Editing a minibinder against an HxlR-type helix-turn-helix protein

A phenylalanine sits on one helix of this target, its flat, greasy ring flanked by an arginine one turn before and a lysine one turn after. The target is an HTH hxlR-type domain-containing protein from Kibdelosporangium sp. MJ126-NF4, and our binder has 63 residues. All structures and binding effects here are computed rather than measured, and may be mistaken.

Target: MTGWSLPHQQAVSEAVNLLKGKWTLPVLAALALGERQNKDILTSINSHIASTDGDSNALSHRVLTDTLQRATEDGLIERNAEHGTFGAVRYRLTTKGRSLLRAIFPLAKWGLQYYGPS

Starting binder: SMTVRERIREIMRYAGEQADEIEARLEEAESDEELEEADDAMIRFMAQQMLASLRILNEEGLL

Computed backbone of the complex, before any changes:
């Protein structure tokens, strides 16, 4: 059998691993709407939660930093620090990151079929 | 007030309508510019859906 093979299963597993992590997709989503500094990513995500101050469900700076590190290592986003500029580290989606979001679109439609309105 | 199920259902209905519109734009695009615009709309749609769901999940203790 050469259709569905071990390389196909491994590729799917690799792709799924890119999406693990509570905050990976929200971070990619925030950056899909524009290139952002760390603080702006945090503010954007937490404003959508619309929760009270000190809510333990809000994204912390430490967790965001870990998430950004991992997403950068996975090639989904890139970190751009201007030489000689302090505090101006910006993040943006890479081509790989944008294509990952694009690849999820059919999955979202699949989910609507099984979990959508009736 | 609205239940969690009712709020999720409304969000998913709107998402389905937007997804259908985006698919139609992709299918009807005849230039590179039209394809790029539809692709960008797809990416923004996914982003908006992901972020919009956070409020509901948090309010229901699921986040």
């Amino acid at each position: 059998m050469t259709g569905w093979s071990l390389p196909h299963q491994q590729a799917v597993s690799e792709a799924v691993n890119l999406l693990k992590g509570k905050w990976t997709l929200p971070v990619l989503a925030a950056l899909a709407l524009g290139e952002r500094q760390n603080k702006d990513i945090l503010t954007s995500i937490n404003s959508h939660i619309a929760s009270t101050d000190g809510d333990s469900n809000a994204l912390s700076h430490r967790v965001l930093t870990d998430t950004l590190q991992r997403a950068t290592e996975d090639g989904l986003i890139e970190r751009n620090a201007e030489h000689g500029t302090f505090g101006a580290v910006r993040y943006r989606l890479t081509t790989k990151g944008r294509s990952l979001l694009r690849a999820i679109f059919p999955l979202a439609k699949w989910g609507l079929q099984y979990y959508g309105p009736s | 007030s609205m239940t969690v199920r009712e709020r999720i259902r409304e969000i998913m209905r709107y998402a389905g309508e937007q997804a259908d519109e985006i698919e139609a734009r992709l299918e009807e695009a005849e230039s590179d510019e039209e394809l790029e615009e539809a692709d960008d709309a797809m990416i923004r749609f996914m982003a908006q859906q992901m972020l919009a769901s956070l409020r509901i999940l948090n309010e229901e203790g699921l986040l």

That phenylalanine, Phe105, meets both binder helices. The first runs past the target's Lys109 and Leu112. The second stretches from the target's Arg98 and Arg102 across to Pro26, His48 and Ile49. Each mutant is made from the reference, meaning the best design so far, and compared with it.

The first mutant combines M12Q and D39E, and its predicted effect on binding is essentially nothing. On the first helix, Met12 lies against the target's Leu112, Tyr115, Gly116 and Pro117, while glutamine keeps only Pro117. On the second, Glu39 preserves Asp39's salt bridge to the target's Arg102. Methionine's wider reach seems dispensable, but neither edit is kept.

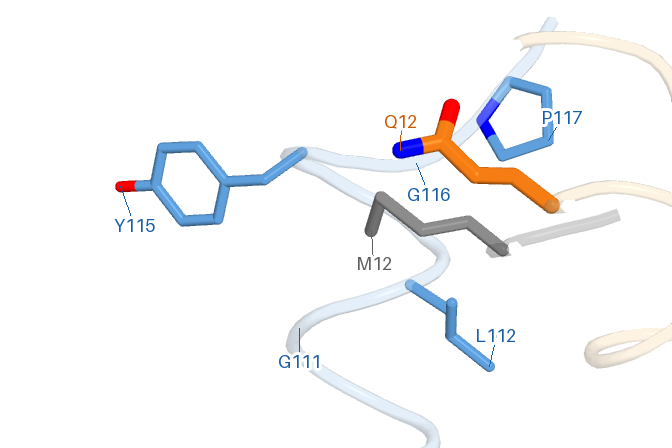
M12Q beside Gly111, Leu112, Tyr115, Gly116 and Pro117, with the old side chain gray, the new one orange and these target residues blue. These views use one predicted model apiece and draw its polar contacts as dashes; some don't hold up in repeat predictions, and the text doesn't count them.

On the next prediction, D39E alone would make binding no different. Glutamate is one carbon longer but still pairs with the target's Arg102, whose flexible side chain probably absorbs the difference. Asp39 stays.

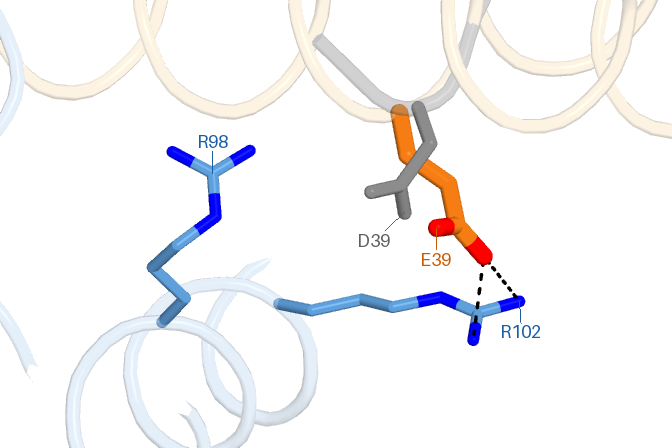
D39E with the target's Arg98 and Arg102.

D40V with A52L, against the reference: predicted to be far weaker. Asp40 forms a salt bridge with the target's Arg98, which valine cannot do, and Ala52 only grazes the target's His48. The mutant cannot be placed reliably, so lost charge pairing and added bulk both remain suspects.

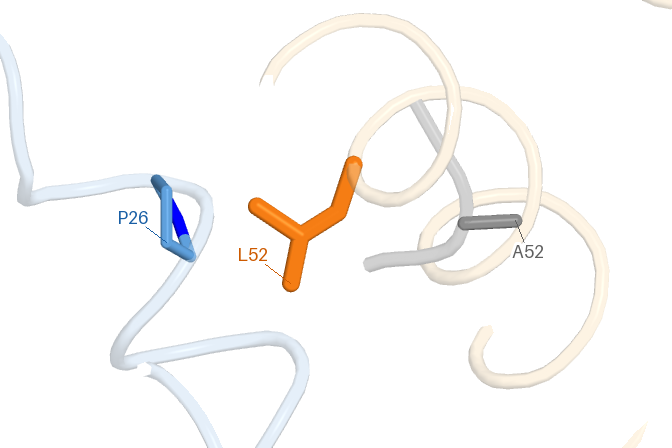
A52L near the target's Pro26, with the mutant overlaid on the reference pose.

Pairing D39E with M42I does essentially nothing to modelled binding. The salt bridge at position 39 survives, and Ile42 rests against the target's Arg102 and Phe105 just as Met42 does. One hydrophobic side chain apparently substitutes for another of similar size, and the reference stands.

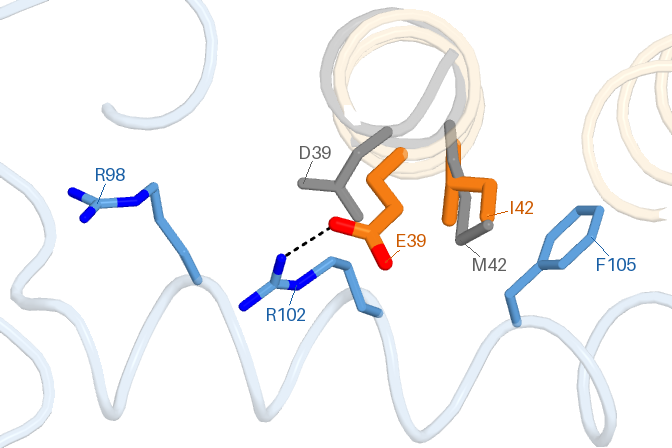
M42I and D39E with the target's Arg98, Arg102 and Phe105.

L63K is expected to make binding weaker. Leu63, the binder's last residue, nestles among the target's Lys22, Trp23 and Ile49, with a backbone hydrogen bond to Lys22. There is no dependable structure for the mutant, but a positive charge plausibly suits neither the greasy surface nor the neighbouring lysine.

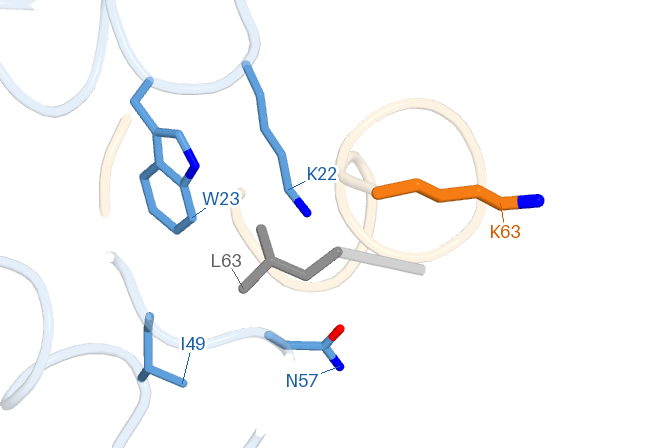
L63K overlaid on the reference pose, with the target's Lys22, Trp23, Ile49 and Asn57.

M50R plus L51M versus the reference: far weaker, by computation. Midway along the second helix, Met50 touches the target's Leu25, Ala29 and Leu101, and Leu51 its Ala29 and His48. Burying arginine there is probably costly, though with two edits and an uncertain pose, neither can be singled out.

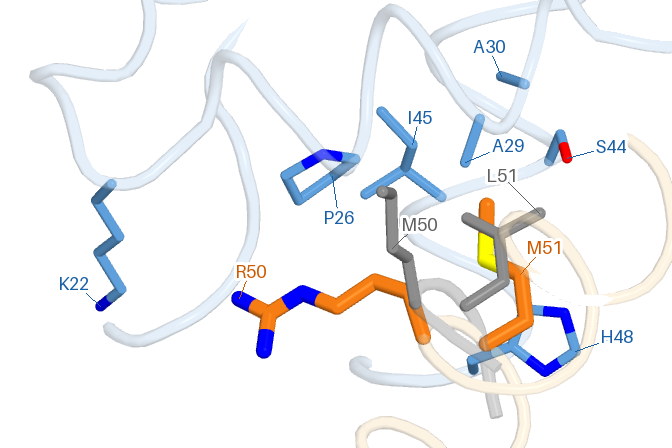
L51M and M50R with the target's Lys22, Pro26, Ala29, Ala30, Ser44, Ile45 and His48.

The mutant carrying D39V and F45L leaves predicted binding about where it was. Val39 still touches the target's Arg102, without the salt bridge. Leu45 loses Phe45's contact with the target's Phe105, and the binder's Ile22 lets go of that ring too. New contacts may compensate: the binder's Met46 trades the target's Ala108 for Leu101, and its Gln48 reaches the target's Leu33. Neither edit is adopted.

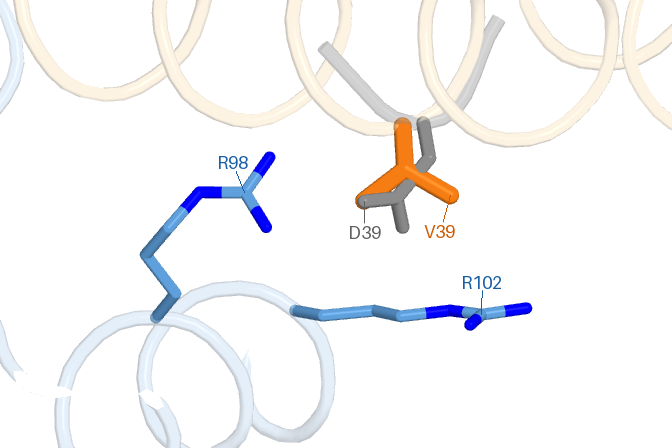
D39V with the target's Arg98 and Arg102.

By prediction, L63Q would weaken binding. The mutant's placement is unresolved, but glutamine is neutral, so charge cannot explain both results at this position. The likelier common cause is losing leucine's hydrophobic fit against the target's Trp23 and Ile49.

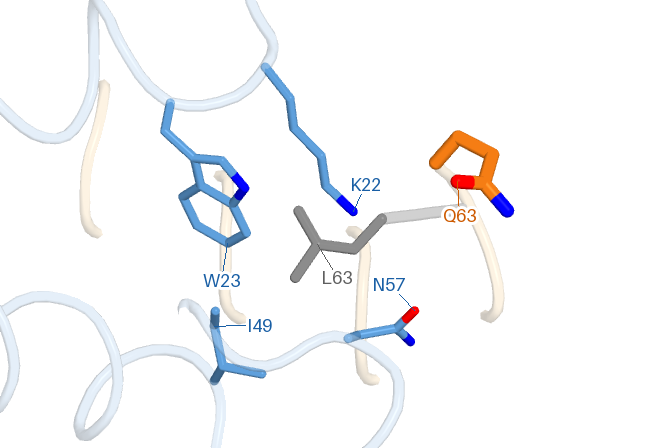
L63Q with the target's Lys22, Trp23, Ile49 and Asn57.

E23Q with M46V, against the reference: predicted to be stronger. On the first helix, Gln23 gives up Glu23's salt bridge to the target's Lys109 and only brushes that residue and Phe105. On the second, Val46 keeps Met46's contacts with the target's Ile104 and Phe105 and exchanges Ala108 for Leu101. Compact valine may fit with less flexibility to lose, but neither edit is tested alone. Both go into the new reference.

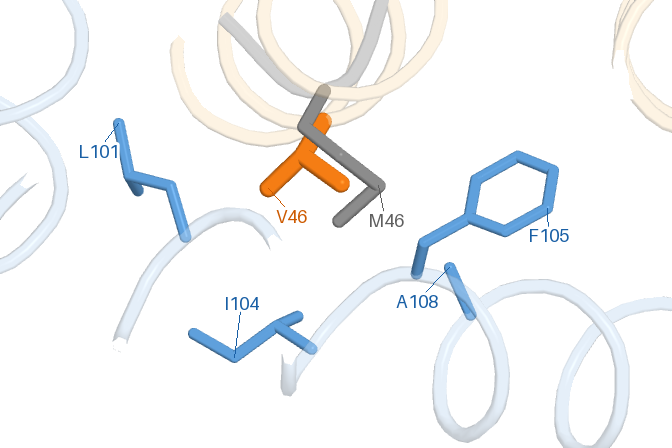
M46V with the target's Leu101, Ile104, Phe105 and Ala108.

What L54Q does to computed binding is reduce it sharply. Leu54, late in the second helix, sits against the target's Pro26, His48 and Ile49. No trustworthy pose emerges for the mutant, but an amide in this largely nonpolar spot would probably shed water without finding good hydrogen bonds in return.

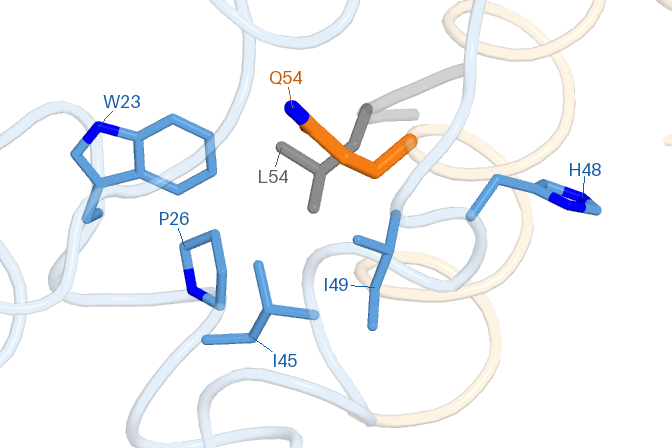
L54Q with the target's Trp23, Pro26, Ile45, His48 and Ile49.

Tried on the updated reference, L63Q would again make binding weaker, according to the prediction. Where leucine holds the target's Lys22, Trp23 and Ile49, glutamine makes no lasting contact. This suggests that leucine pins down the binder's tail.

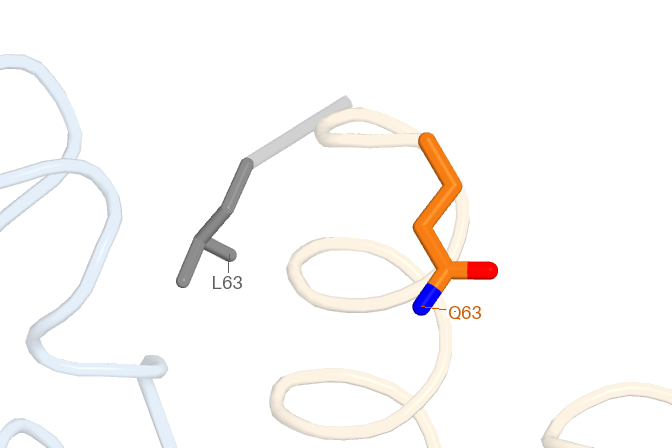
L63Q with the reference binder overlaid on the mutant's pose, and no target residue near enough to draw.

R55H versus the reference: equivalent in predicted binding. Both versions of this second-helix residue hydrogen-bond to the target's His48 backbone to backbone, which may be why the side chain matters little. Arg55 stays.

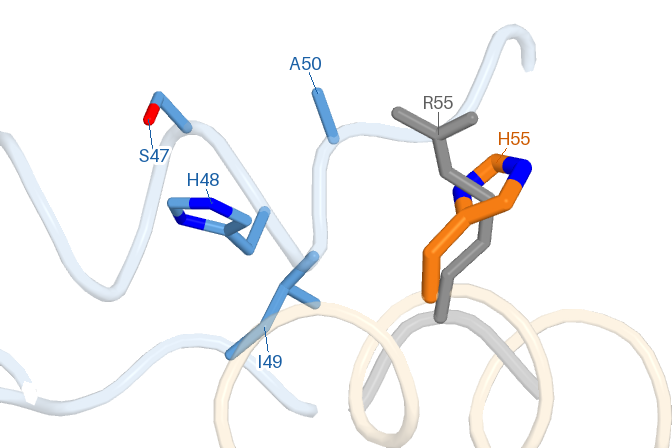
R55H with the target's Ser47, His48, Ile49 and Ala50.

Together, D20S and L54Q reduce modelled binding by a wide margin. Serine cannot replace Asp20's salt bridge to the target's Lys109, and the leucine facing its Pro26, His48 and Ile49 is gone again. The new contacts are uncertain. Since L54Q alone causes a large drop, we learn little about Asp20.

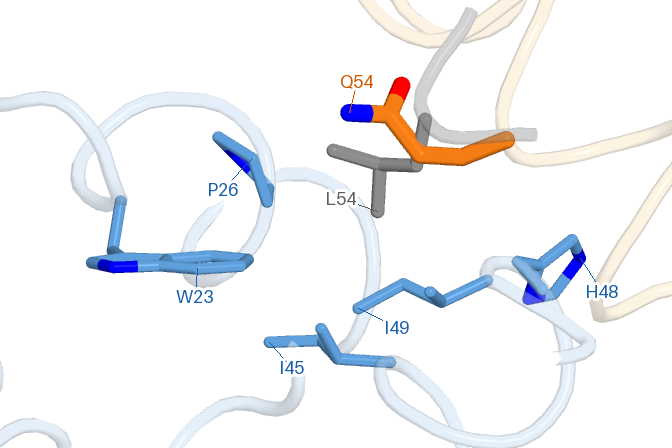
L54Q overlaid on the reference pose, with the target's Trp23, Pro26, Ile45, His48 and Ile49.

On this prediction, L51Y would make binding much weaker. Leu51 fits against the target's Ala29 and His48, where tyrosine's large, rigid ring may lack room. Without a reliable pose, crowding remains an inference.

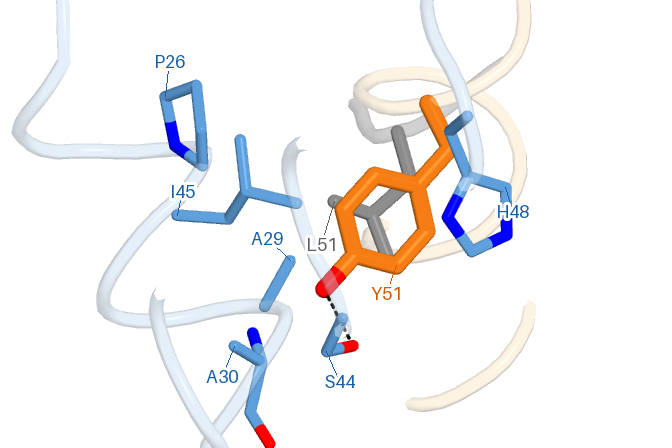
L51Y with the target's Pro26, Ala29, Ala30, Ser44, Ile45 and His48.

I43V plus L54I, against the reference: computed to be weaker. Ile43 lies against the target's Arg98, Leu101 and Arg102, and valine offers one carbon less. Isoleucine at 54 shifts the branch point of the side chain facing the target's Pro26, His48 and Ile49. Both remain hydrophobic, so size or shape probably matters at one site or both, though the mutant's pose is unclear.

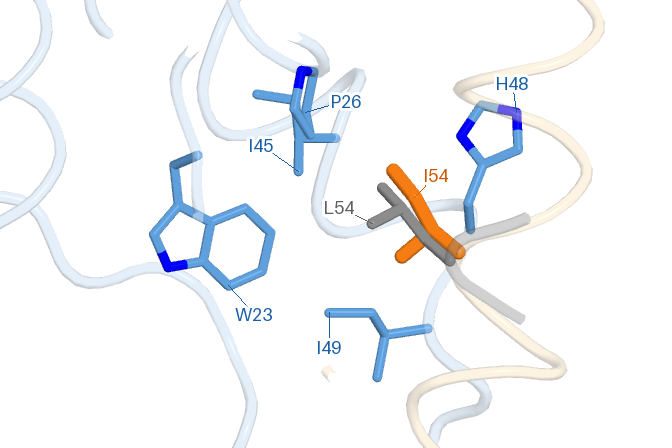
L54I with the target's Trp23, Pro26, Ile45, His48 and Ile49.

What M42A does to predicted binding is improve it greatly. Alanine still touches the target's Arg102 and Phe105. The binder's Leu26, on the first helix, now reaches both as well, and its Gln23 settles against the target's Lys109. Removing bulk seems to let that helix close in, which would explain why methionine-sized isoleucine brought no gain earlier. The edit is kept.

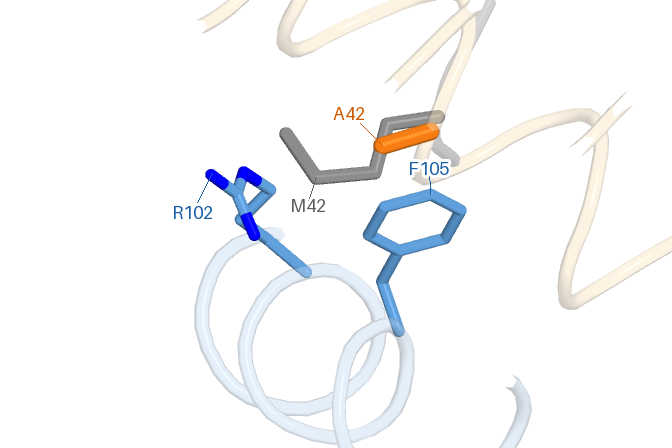
M42A with the target's Arg102 and Phe105.

The best design therefore carries E23Q, M42A and M46V. It is predicted to bind far better than the start, with moderate confidence in the modelled interface.

Final binder: SMTVRERIREIMRYAGEQADEIQARLEEAESDEELEEADDAAIRFVAQQMLASLRILNEEGLL

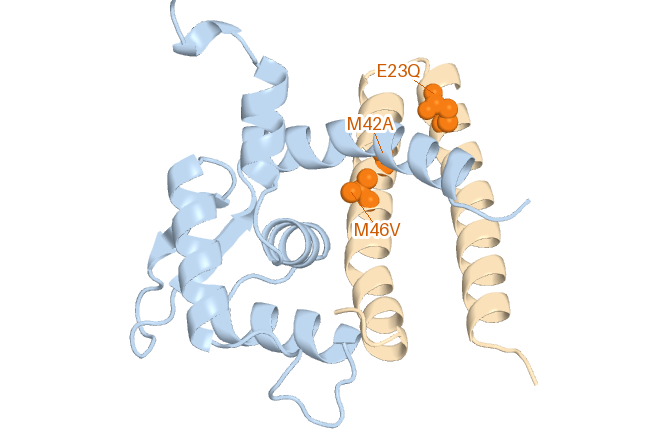
The final complex, with the target pale blue, the binder pale orange and the side chains from E23Q, M42A and M46V as orange spheres.

The predictions favor a close hydrophobic fit around the target's Phe105. That means a small residue at binder position 42, apparently making way for Leu26, while Val46 and Gln23 are supported only as a pair. Further along, they favor leucine at binder positions 51, 54 and 63, covering the target's Trp23, Pro26, Ala29, His48 and Ile49. The binder's Ile43, Met50 and Asp40 also look worth keeping, though each is changed only alongside another edit.

Binder positions 12, 39, 45 and 55 tolerate the replacements tried, and the salt bridges from 23 and 39 appear optional. The things to avoid, on these predictions, are polar side chains at 54 and 63, a large ring at 51, bulk at 42 and probably a charge at 50.